# Fitting a nanobody to an acidic protein surface

A surface rich in carboxylates is comfortable in water, and a binder that covers it must replace that water with hydrogen bonds or opposite charges. This is the problem posed by a site on an ADF-H domain-containing protein from Naegleria, where glutamates and aspartates line helices and neighbouring loops.

Target sequence: MMLQTHVDDSILQAFTSMKMGKGSYKDHKMLVLAMNENALHIDEELSNASSLEALAEQLPMDHTRYICYHLHFEKPASSSLPDTASEGLRSKIIFIVWCPSKVSVKEKFQVAATSKTVKDKLNGIFVTHHASSKSDLEEGPMIERCLAIMK

Starting nanobody: EVQLLESGGGEVQPGGSLRLSCAASGFTFSSDPMSWYRQAPGKQREWVSTIFSKGTANYAESVKGRFTISRDNAKNTLYLQMSSLRAEDTAVYYCAKRRMSAGPSYNRDDDYYWGQGTLVTVKP

Folding the sequences together gives this model.
Amino acid sequence: MMLQTHVDDSILQAFTSMKMGKGSYKDHKMLVLAMNENALHIDEELSNASSLEALAEQLPMDHTRYICYHLHFEKPASSSLPDTASEGLRSKIIFIVWCPSKVSVKEKFQVAATSKTVKDKLNGIFVTHHASSKSDLEEGPMIERCLAIMK
Amino acid sequence: EVQLLESGGGEVQPGGSLRLSCAASGFTFSSDPMSWYRQAPGKQREWVSTIFSKGTANYAESVKGRFTISRDNAKNTLYLQMSSLRAEDTAVYYCAKRRMSAGPSYNRDDDYYWGQGTLVTVKP
């Protein structure tokens, strides 16, 4: 029997709710998942954090978390062409993989497969961002990456 | 040693109000987020609210607009002001502090220090 990460329908429903802005997670900034054995669970308390700064106050330093973050940012107008119409507010879902250095070797070993399963099952993840310390949880670098991809 | 002691539970009519308190010791209270959880008979423990070290607060959807979490860092005390109480709010309410250090794989009970709980009963 191969080890497979289980993603329950409740996670799919919460993610879709956050992505579409409808339902129980419509106002959430993030959906935070925790691994227990071979199953992902919603960390409801962390999923209700109002910012990455608030999330960083509660993140464990010795366990992984898998975070679908709804990043909102402004896309600037191109300075080289007056006719660019892509200026304005944008939102993208960033998949943040929290894996700090004190995470056990066993749990670190699971990260690649778990991340693949989440990305395969949760449609609409724009980019993946790896974080190993609280300083890696800043919006600036994520916005820069989004803007570079969106050009 | 982290210790959390809840008080203020009791019986109340629908639409009534109660204020829960949690006396905290054994850690730097002012530096940490603090949470309330509740568990109704036959149900899993569910998150109610969290207040962060800087005073911002988040609430479960089922209690938004009716419950207010607050903290008094000088007294090391966490509060939950409950108003417009409904029968579905009947539960044992727990004060909780999330562990931030090494521990086992994710398990909701193992992720927290818990108080003993205080019972809130809203008559039908």
């Amino acid at each position: 029997m191969m080890l497979q990460t289980h993603v329950d329908d409740s996670i799919l429903q919460a993610f879709t709710s956050m992505k579409m802005g409808k339902g129980s997670y419509k106002d959430h900034k993030m959906l935070v998942l925790a691994m227990n054995e071979n199953a992902l669970h919603i960390d409801e308390e962390l999923s209700n954090a109002s910012s990455l700064e608030a999330l960083a106050e509660q993140l464990p330093m010795d366990h992984t978390r898998y975070i679908c973050y709804h990043l909102h940012f402004e896309k600037p107008a191109s300075s080289s062409l007056p006719d660019t119409a892509s200026e304005g507010l944008r939102s993208k879902i960033i998949f943040i993989v929290w894996c700090p250095s004190k995470v056990s070797v066993k749990e670190k070993f699971q990260v690649a497969a778990t991340s693949k399963t989440v990305k395969d099952k949760l449609n609409g993840i724009f980019v993946t961002h790896h974080a190993s310390s609280k300083s890696d949880l800043e919006e600036g670098p994520m916005i820069e990456r989004c803007l570079a991809i969106m050009k | 040693e982290v210790q959390l002691l809840e008080s203020g539970g009791g019986e109340v009519q629908p639409g009534g109000s109660l204020r829960l308190s949690c006396a905290a010791s054994g850690f730097t209270f002012s530096s940490d987020p603090m949470s309330w959880y509740r568990q109704a008979p036959g149900k899993q423990r569910e998150w109610v609210s969290t207040i962060f070290s800087k005073g911002t607060a988040n609430y479960a959807e089922s209690v938004k607009g009716r419950f207010t979490i607050s903290r008094d860092n000088a007294k090391n005390t966490l509060y939950l002001q409950m108003s417009s109480l409904r029968a579905e709010d009947t539960a044992v309410y727990y004060c909780a502090k999330r562990r931030m250090s090494a521990g086992p794989s994710y398990n909701r009970d193992d992720d927290y220090y818990w108080g003993q709980g205080t019972l809130v009963t809203v008559k039908p």

All structures and binding outcomes here come from computation, not experiment. Each trial edits the best design so far, called the reference, and is compared with it. Edited residues always belong to the binder.

## 1. F52T

F52 in CDR2 rests against target helix residues A54, E57 and Q58. The predicted outcome of F52T is a large improvement in binding, and it becomes the reference. Threonine only grazes A54 and E57, while binder T50 settles against target E45 and binder R98 gains a hydrogen bond to the Q58 backbone. The interface may seat differently, but these contacts alone do not explain the gain.

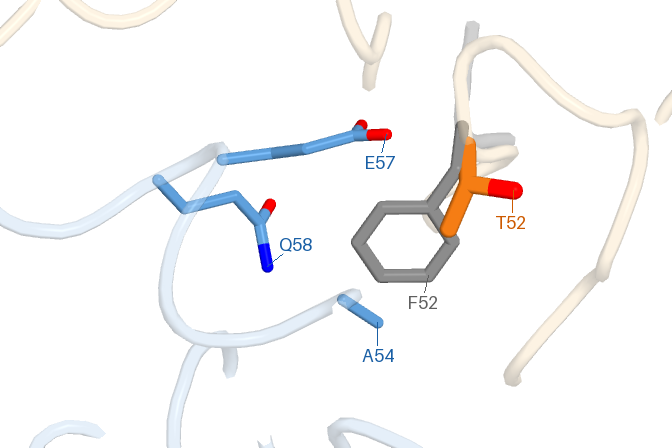
F52T beside target A54, E57 and Q58, with the old side chain gray, the new one orange and target residues blue. The close-ups each come from a single predicted structure, whose polar contacts are dashed; only those that persist from model to model count as bonds in the text.

## 2. R98M+S101N

In CDR3, R98 forms salt bridges with target D43 and E45, and S101 brushes target D62. This pair is predicted to be a far worse binder. No reliable bound arrangement emerges. Removing a positive charge from the acidic cluster is the likely cause, although the edits are not tested separately.

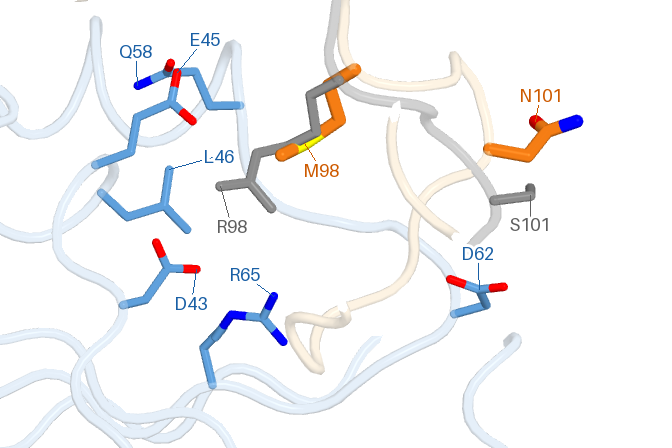
R98M+S101N laid onto the reference pose, near target D43, E45, Q58 and D62.

## 3. S53H

S53 in CDR2 hydrogen-bonds to target E57 through both backbone and side chain. The S53H variant is expected to bind less strongly. Histidine leans against E57 without either bond, and binder P33 loses its contact there. A small hydroxyl probably suits this glutamate better than a ring.

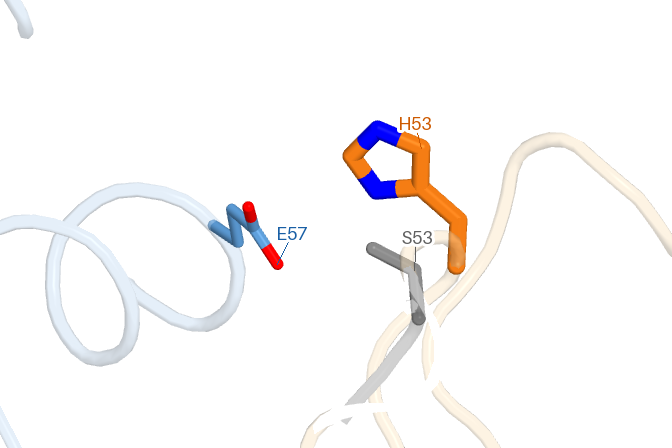
S53H beside target E57.

## 4. T50H+T52H

In CDR2, T50 hydrogen-bonds to target E45, and T52 skims target A54 and E57. Of the reference and this variant, the better predicted binder is the reference, by far. H50 still bonds to E45 and H52 meets A54, but the binder shifts and its S53 backbone loses the bond to E57. The rings together may not fit the original position.

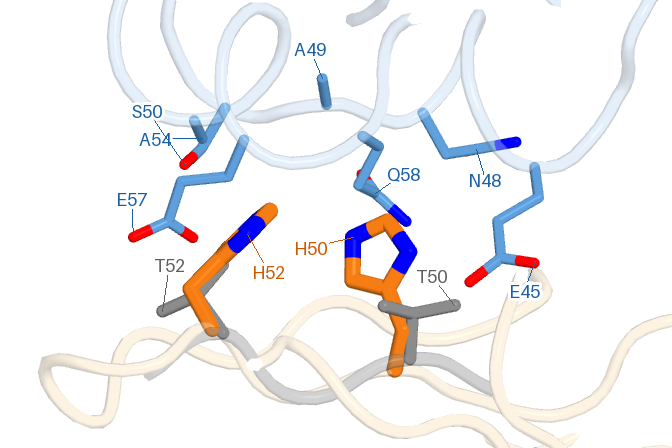
T50H+T52H near target E45, N48, A54 and E57.

## 5. N58Y+Y106G

N58 in CDR2 hydrogen-bonds to the backbone of target N48. Y106 in CDR3 lies against target A34 and N36, bonding to the latter through its backbone. The computed outcome is a large loss of binding. The complex has no dependable structure. Losing the amide, losing the ring or loosening CDR3 with glycine could each contribute.

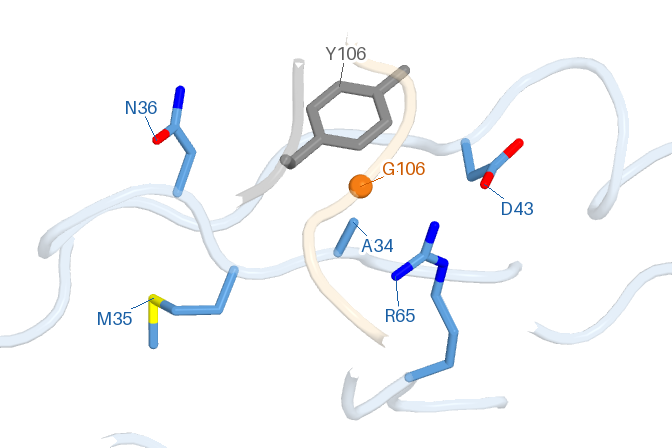
Y106G laid onto the reference pose, near target A34, M35 and N36.

## 6. N58L+M100L

N58 again gives up the amide that bonds to target N48, while M100 in CDR3 has only glancing contact with target E57, L59, M61 and D62. The prediction marks this pair as a much poorer binder. Its placement on the target is uncertain. Leucine's side chain cannot hydrogen-bond, which may matter at position 58, but M100L could share the blame.

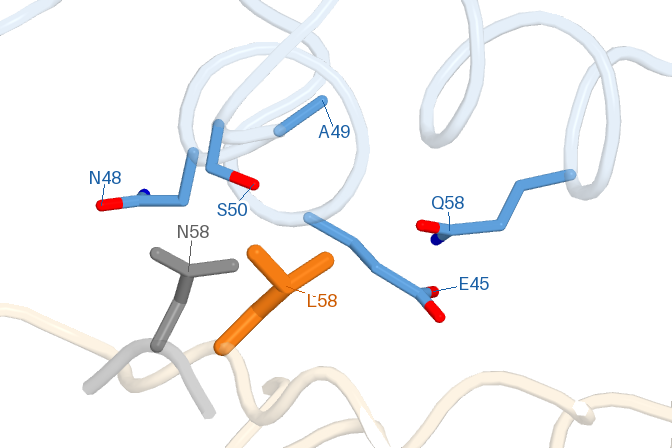
N58L near target N48, A49 and S50.

## 7. S35L+M100Q

S35 in CDR1 hydrogen-bonds to target E45, and M100 lies loosely along the target loop around M61. This variant is predicted to bind far less strongly. L35 scarcely reaches E45, binder T50 loses its bond there too, and Q100 merely brushes target D62. Depriving a covered carboxylate of polar partners is probably costly, though S35L is not isolated.

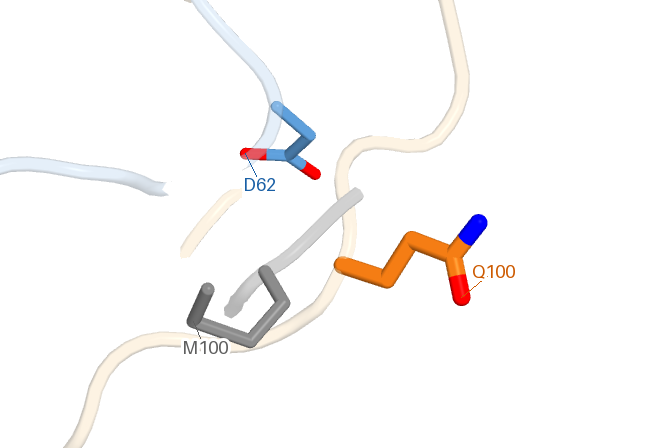
M100Q beside target D62, with the old binder laid onto the new pose.

## 8. G103N+Y106W

The G103 backbone in CDR3 bonds to target H63, and Y106 covers target A34 and N36. Between this variant and the reference, the prediction strongly favors the reference. N103 loses the H63 bond, while W106 keeps its backbone bond to N36 and trades A34 for target H41. Added bulk at either position may distort the loop's fit.

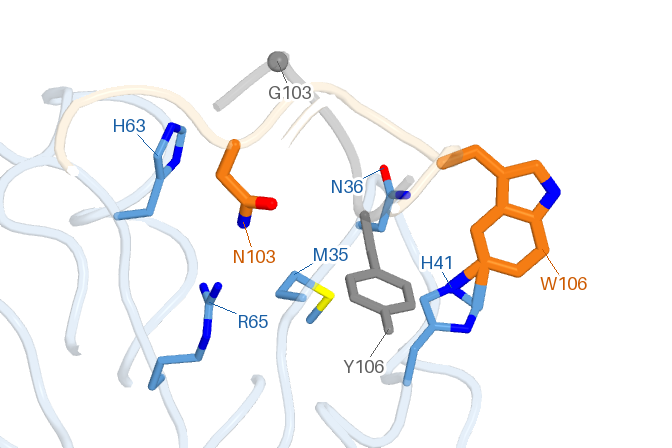
G103N+Y106W near target N36, H41 and H63, with the old binder laid onto the new pose.

## 9. S101V+G103T+S105A

In CDR3, S101 grazes target D62, G103 bonds to target H63, and S105 grazes target N36 and H63. The modelled result is a loss of binding. The new residues keep those contacts, but binder R98 no longer bonds to the target Q58 backbone. The contacts explain little; branched side chains may strain the loop.

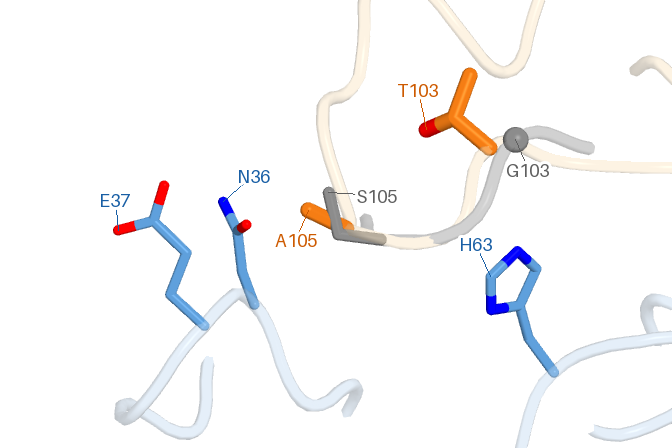
G103T+S105A near target N36, E37 and H63.

## 10. T52Y

T52 makes only light contact with target A54 and E57. T52Y reads as a neutral change in predicted binding, so threonine stays. Tyrosine covers target A54, E57 and Q58 as phenylalanine did, and binder R98 loses its bond to Q58. Neither small size nor that bond, then, seems sufficient to explain trial 1. Threonine and tyrosine share a hydroxyl, so polarity may be what helps.

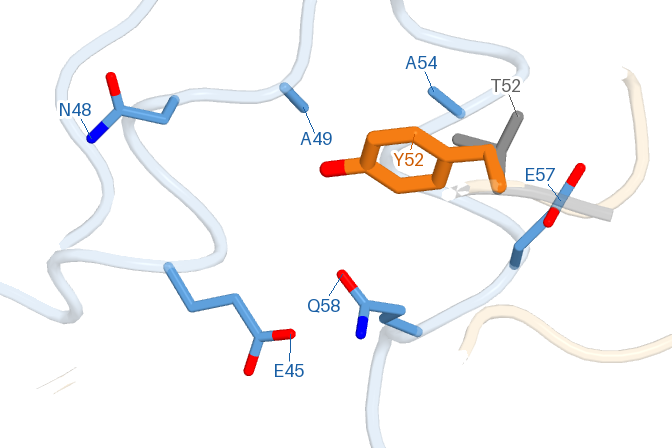
T52Y beside target A54, E57 and Q58.

## 11. R98H+Y112K

R98 pairs with target D43 and E45, and Y112 in CDR3 hydrogen-bonds to the same E45. The variant is expected to bind far more weakly. It finds no convincing position on the target. Histidine is shorter than arginine and mostly neutral, and a lysine at position 112 apparently cannot compensate.

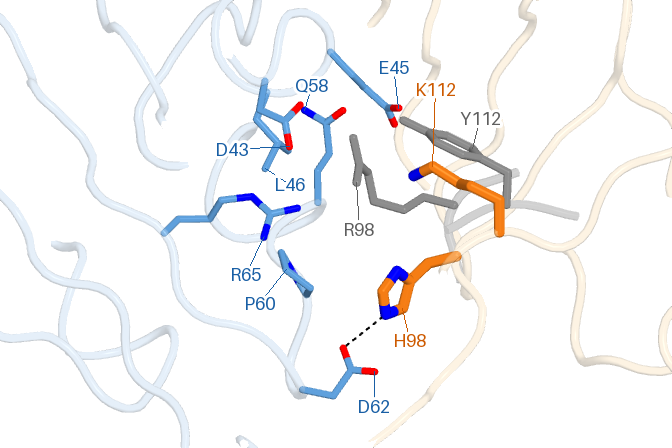
R98H+Y112K near target D43, E45, Q58 and R65.

## 12. S53N+Y106F

S53 bonds to target E57, while Y106 sits against target A34 and N36. Of the two designs, the reference is by far the better predicted binder. The variant cannot be placed reliably, so no contacts explain the result. Both edits look conservative, but each removes a hydroxyl, and either could matter.

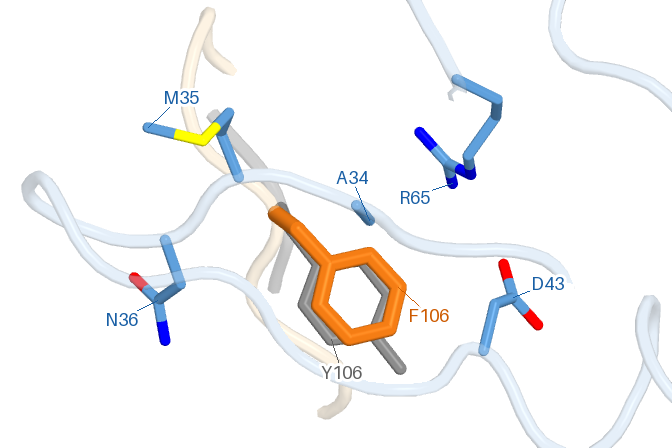
Y106F near target A34, N36 and D43.

## 13. R98F+M100R+S105P

R98 bridges target D43 and E45, M100 skims the target loop around M61, and S105 skims target N36 and H63. The predicted effect on binding is a large loss. No trustworthy complex results. Arginine at position 100 apparently cannot stand in for R98, and proline may also restrict CDR3.

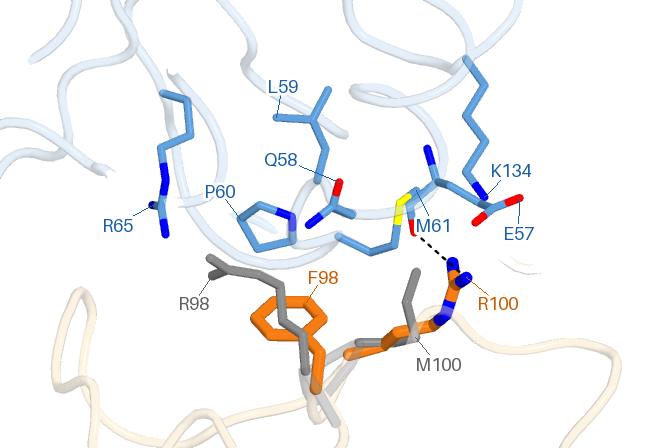
R98F+M100R near target E57, Q58, M61 and R65.

## 14. P33H

P33 in CDR1 nestles against target E57 and Q58. The computed verdict on P33H is a far worse binder. Histidine adds a hydrogen bond to the E57 backbone, but binder S53 loses its bonds to E57, and binder K54 switches its salt bridge from target E53 to E57. The new bond probably costs more in CDR2 than it returns.

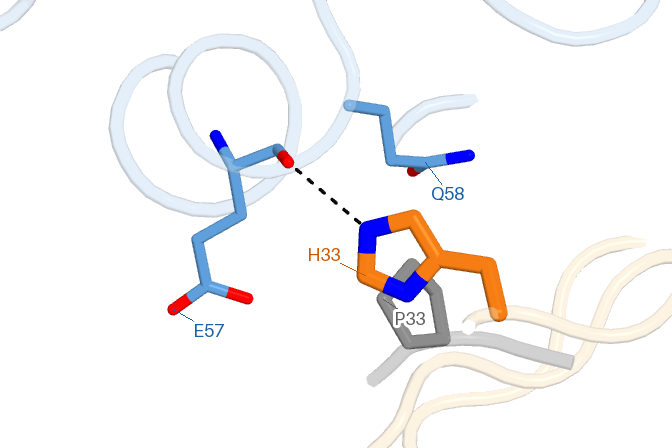
P33H beside target E57 and Q58.

## 15. A102H+Y112N

A102 in CDR3 bonds through its backbone to target D62, and Y112 bonds to target E45. This variant is predicted to bind more strongly, and both edits are carried forward. H102 keeps the backbone bond and adds contact with target P60 and H63, while binder Y106 reaches target H41. N112 hardly meets E45. Histidine's added surface plausibly outweighs that loss, though neither edit is tested alone.

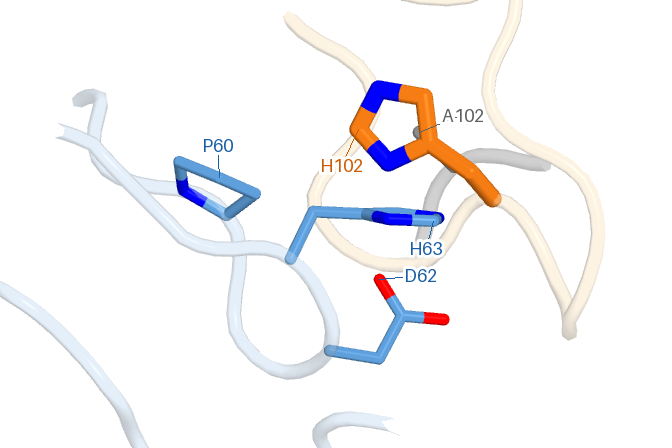
A102H beside target P60, D62 and H63.

## 16. P33N+S105N+D111Q

P33 rests on target E57 and Q58, and S105 brushes target H63. D111 in CDR3 forms a salt bridge with target R65 but lies near the like-charged target D43. The reference is the better predicted binder of the two. N33 bonds to the E57 backbone and N105 to R65, while Q111 makes no lasting contact. Binder S35 and Y37 lose their bonds to target E45, and binder S53 its bond to E57, which may outweigh the gains.

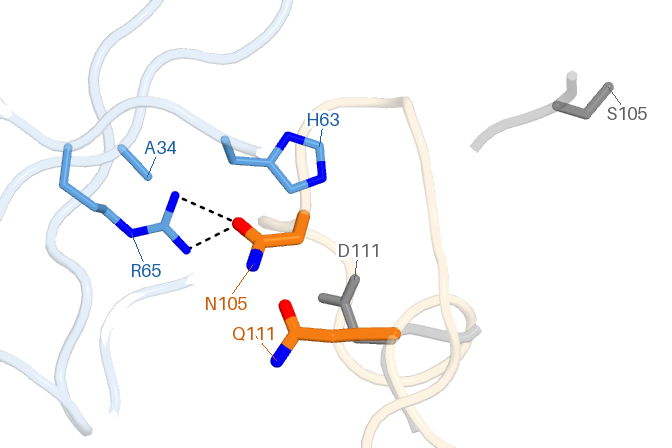
S105N+D111Q near target A34, H63 and R65, with the old binder laid onto the new pose.

## 17. S53P+R108K

S53 hydrogen-bonds to target E57, and R108 in CDR3 leans on target H41. The expected outcome is weaker binding. Proline touches E57 but cannot donate a hydrogen bond, and K108 has no stable contact. Binder T52 and K54 pick up bonds to E57, while binder Y106 loses packing against target N36 and H41. The cost could arise in either loop.

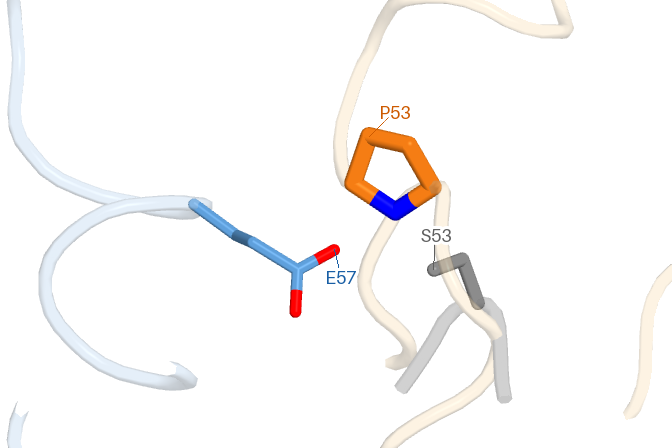
S53P beside target E57.

## 18. S101Y+D111N+N112Y

In this reference, S101 hydrogen-bonds to target D62, D111 lies between target R65 and D43, and N112 grazes target E45. The prediction marks this variant as a better binder, and it becomes the reference. Y101 spreads over target M61, D62 and K102, and the restored Y112 bonds to E45 again. N111 gives up both the salt bridge and the repulsion. Broader packing, the recovered bond and less negative charge may all contribute.

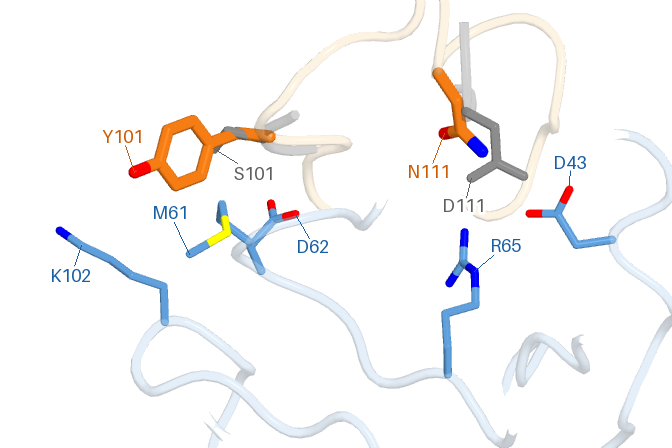
S101Y+D111N near target D43, M61, D62, R65 and K102.

## What this target wants

The best design overall is the trial 18 variant, which differs from the start by F52T+S101Y+A102H+D111N and is predicted to bind far better.

Final nanobody: EVQLLESGGGEVQPGGSLRLSCAASGFTFSSDPMSWYRQAPGKQREWVSTITSKGTANYAESVKGRFTISRDNAKNTLYLQMSSLRAEDTAVYYCAKRRMYHGPSYNRDDNYYWGQGTLVTVKP

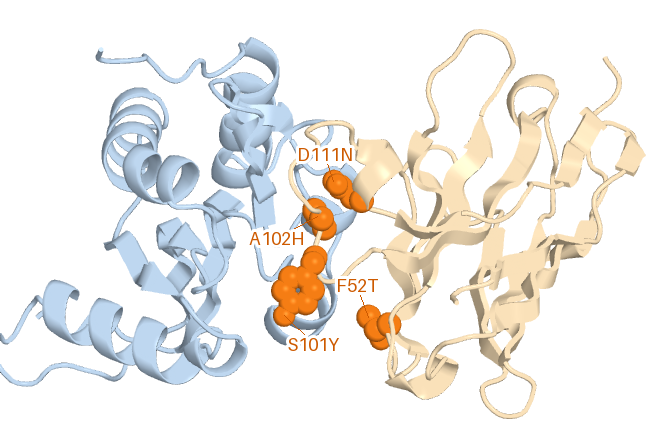
The final complex, with the target pale blue, the binder pale orange and side chains that differ from the start as orange spheres.

The predictions favor polar partners for the target's carboxylates. Binder S35, Y37, T50 and Y112 offer hydroxyls to target E45, with binder W47 packed alongside and R98 supplying positive charge to target D43 and E45. Along the helix bearing target E53 and E57, they favor a compact P33, a hydrogen-bonding S53 and threonine or tyrosine at position 52, with binder K54 paired to E53.

Against the target loop from P60 to H63, the favored design has rings at binder positions 101 and 102 and keeps G103. It also retains N58 against target N48 and Y106 against target N36. These preferences, like those for S35, T50, R98 and Y112, rest on combined edits, and Y37, W47 and K54 are never varied.

The predictions argue against removing the charge at binder position 98, replacing a hydroxyl beside target E45 with a hydrocarbon, or putting histidine at binder position 33 or 53. A new contact seems to help little when it disrupts the wider hydrogen-bond networks around target E45 and E57.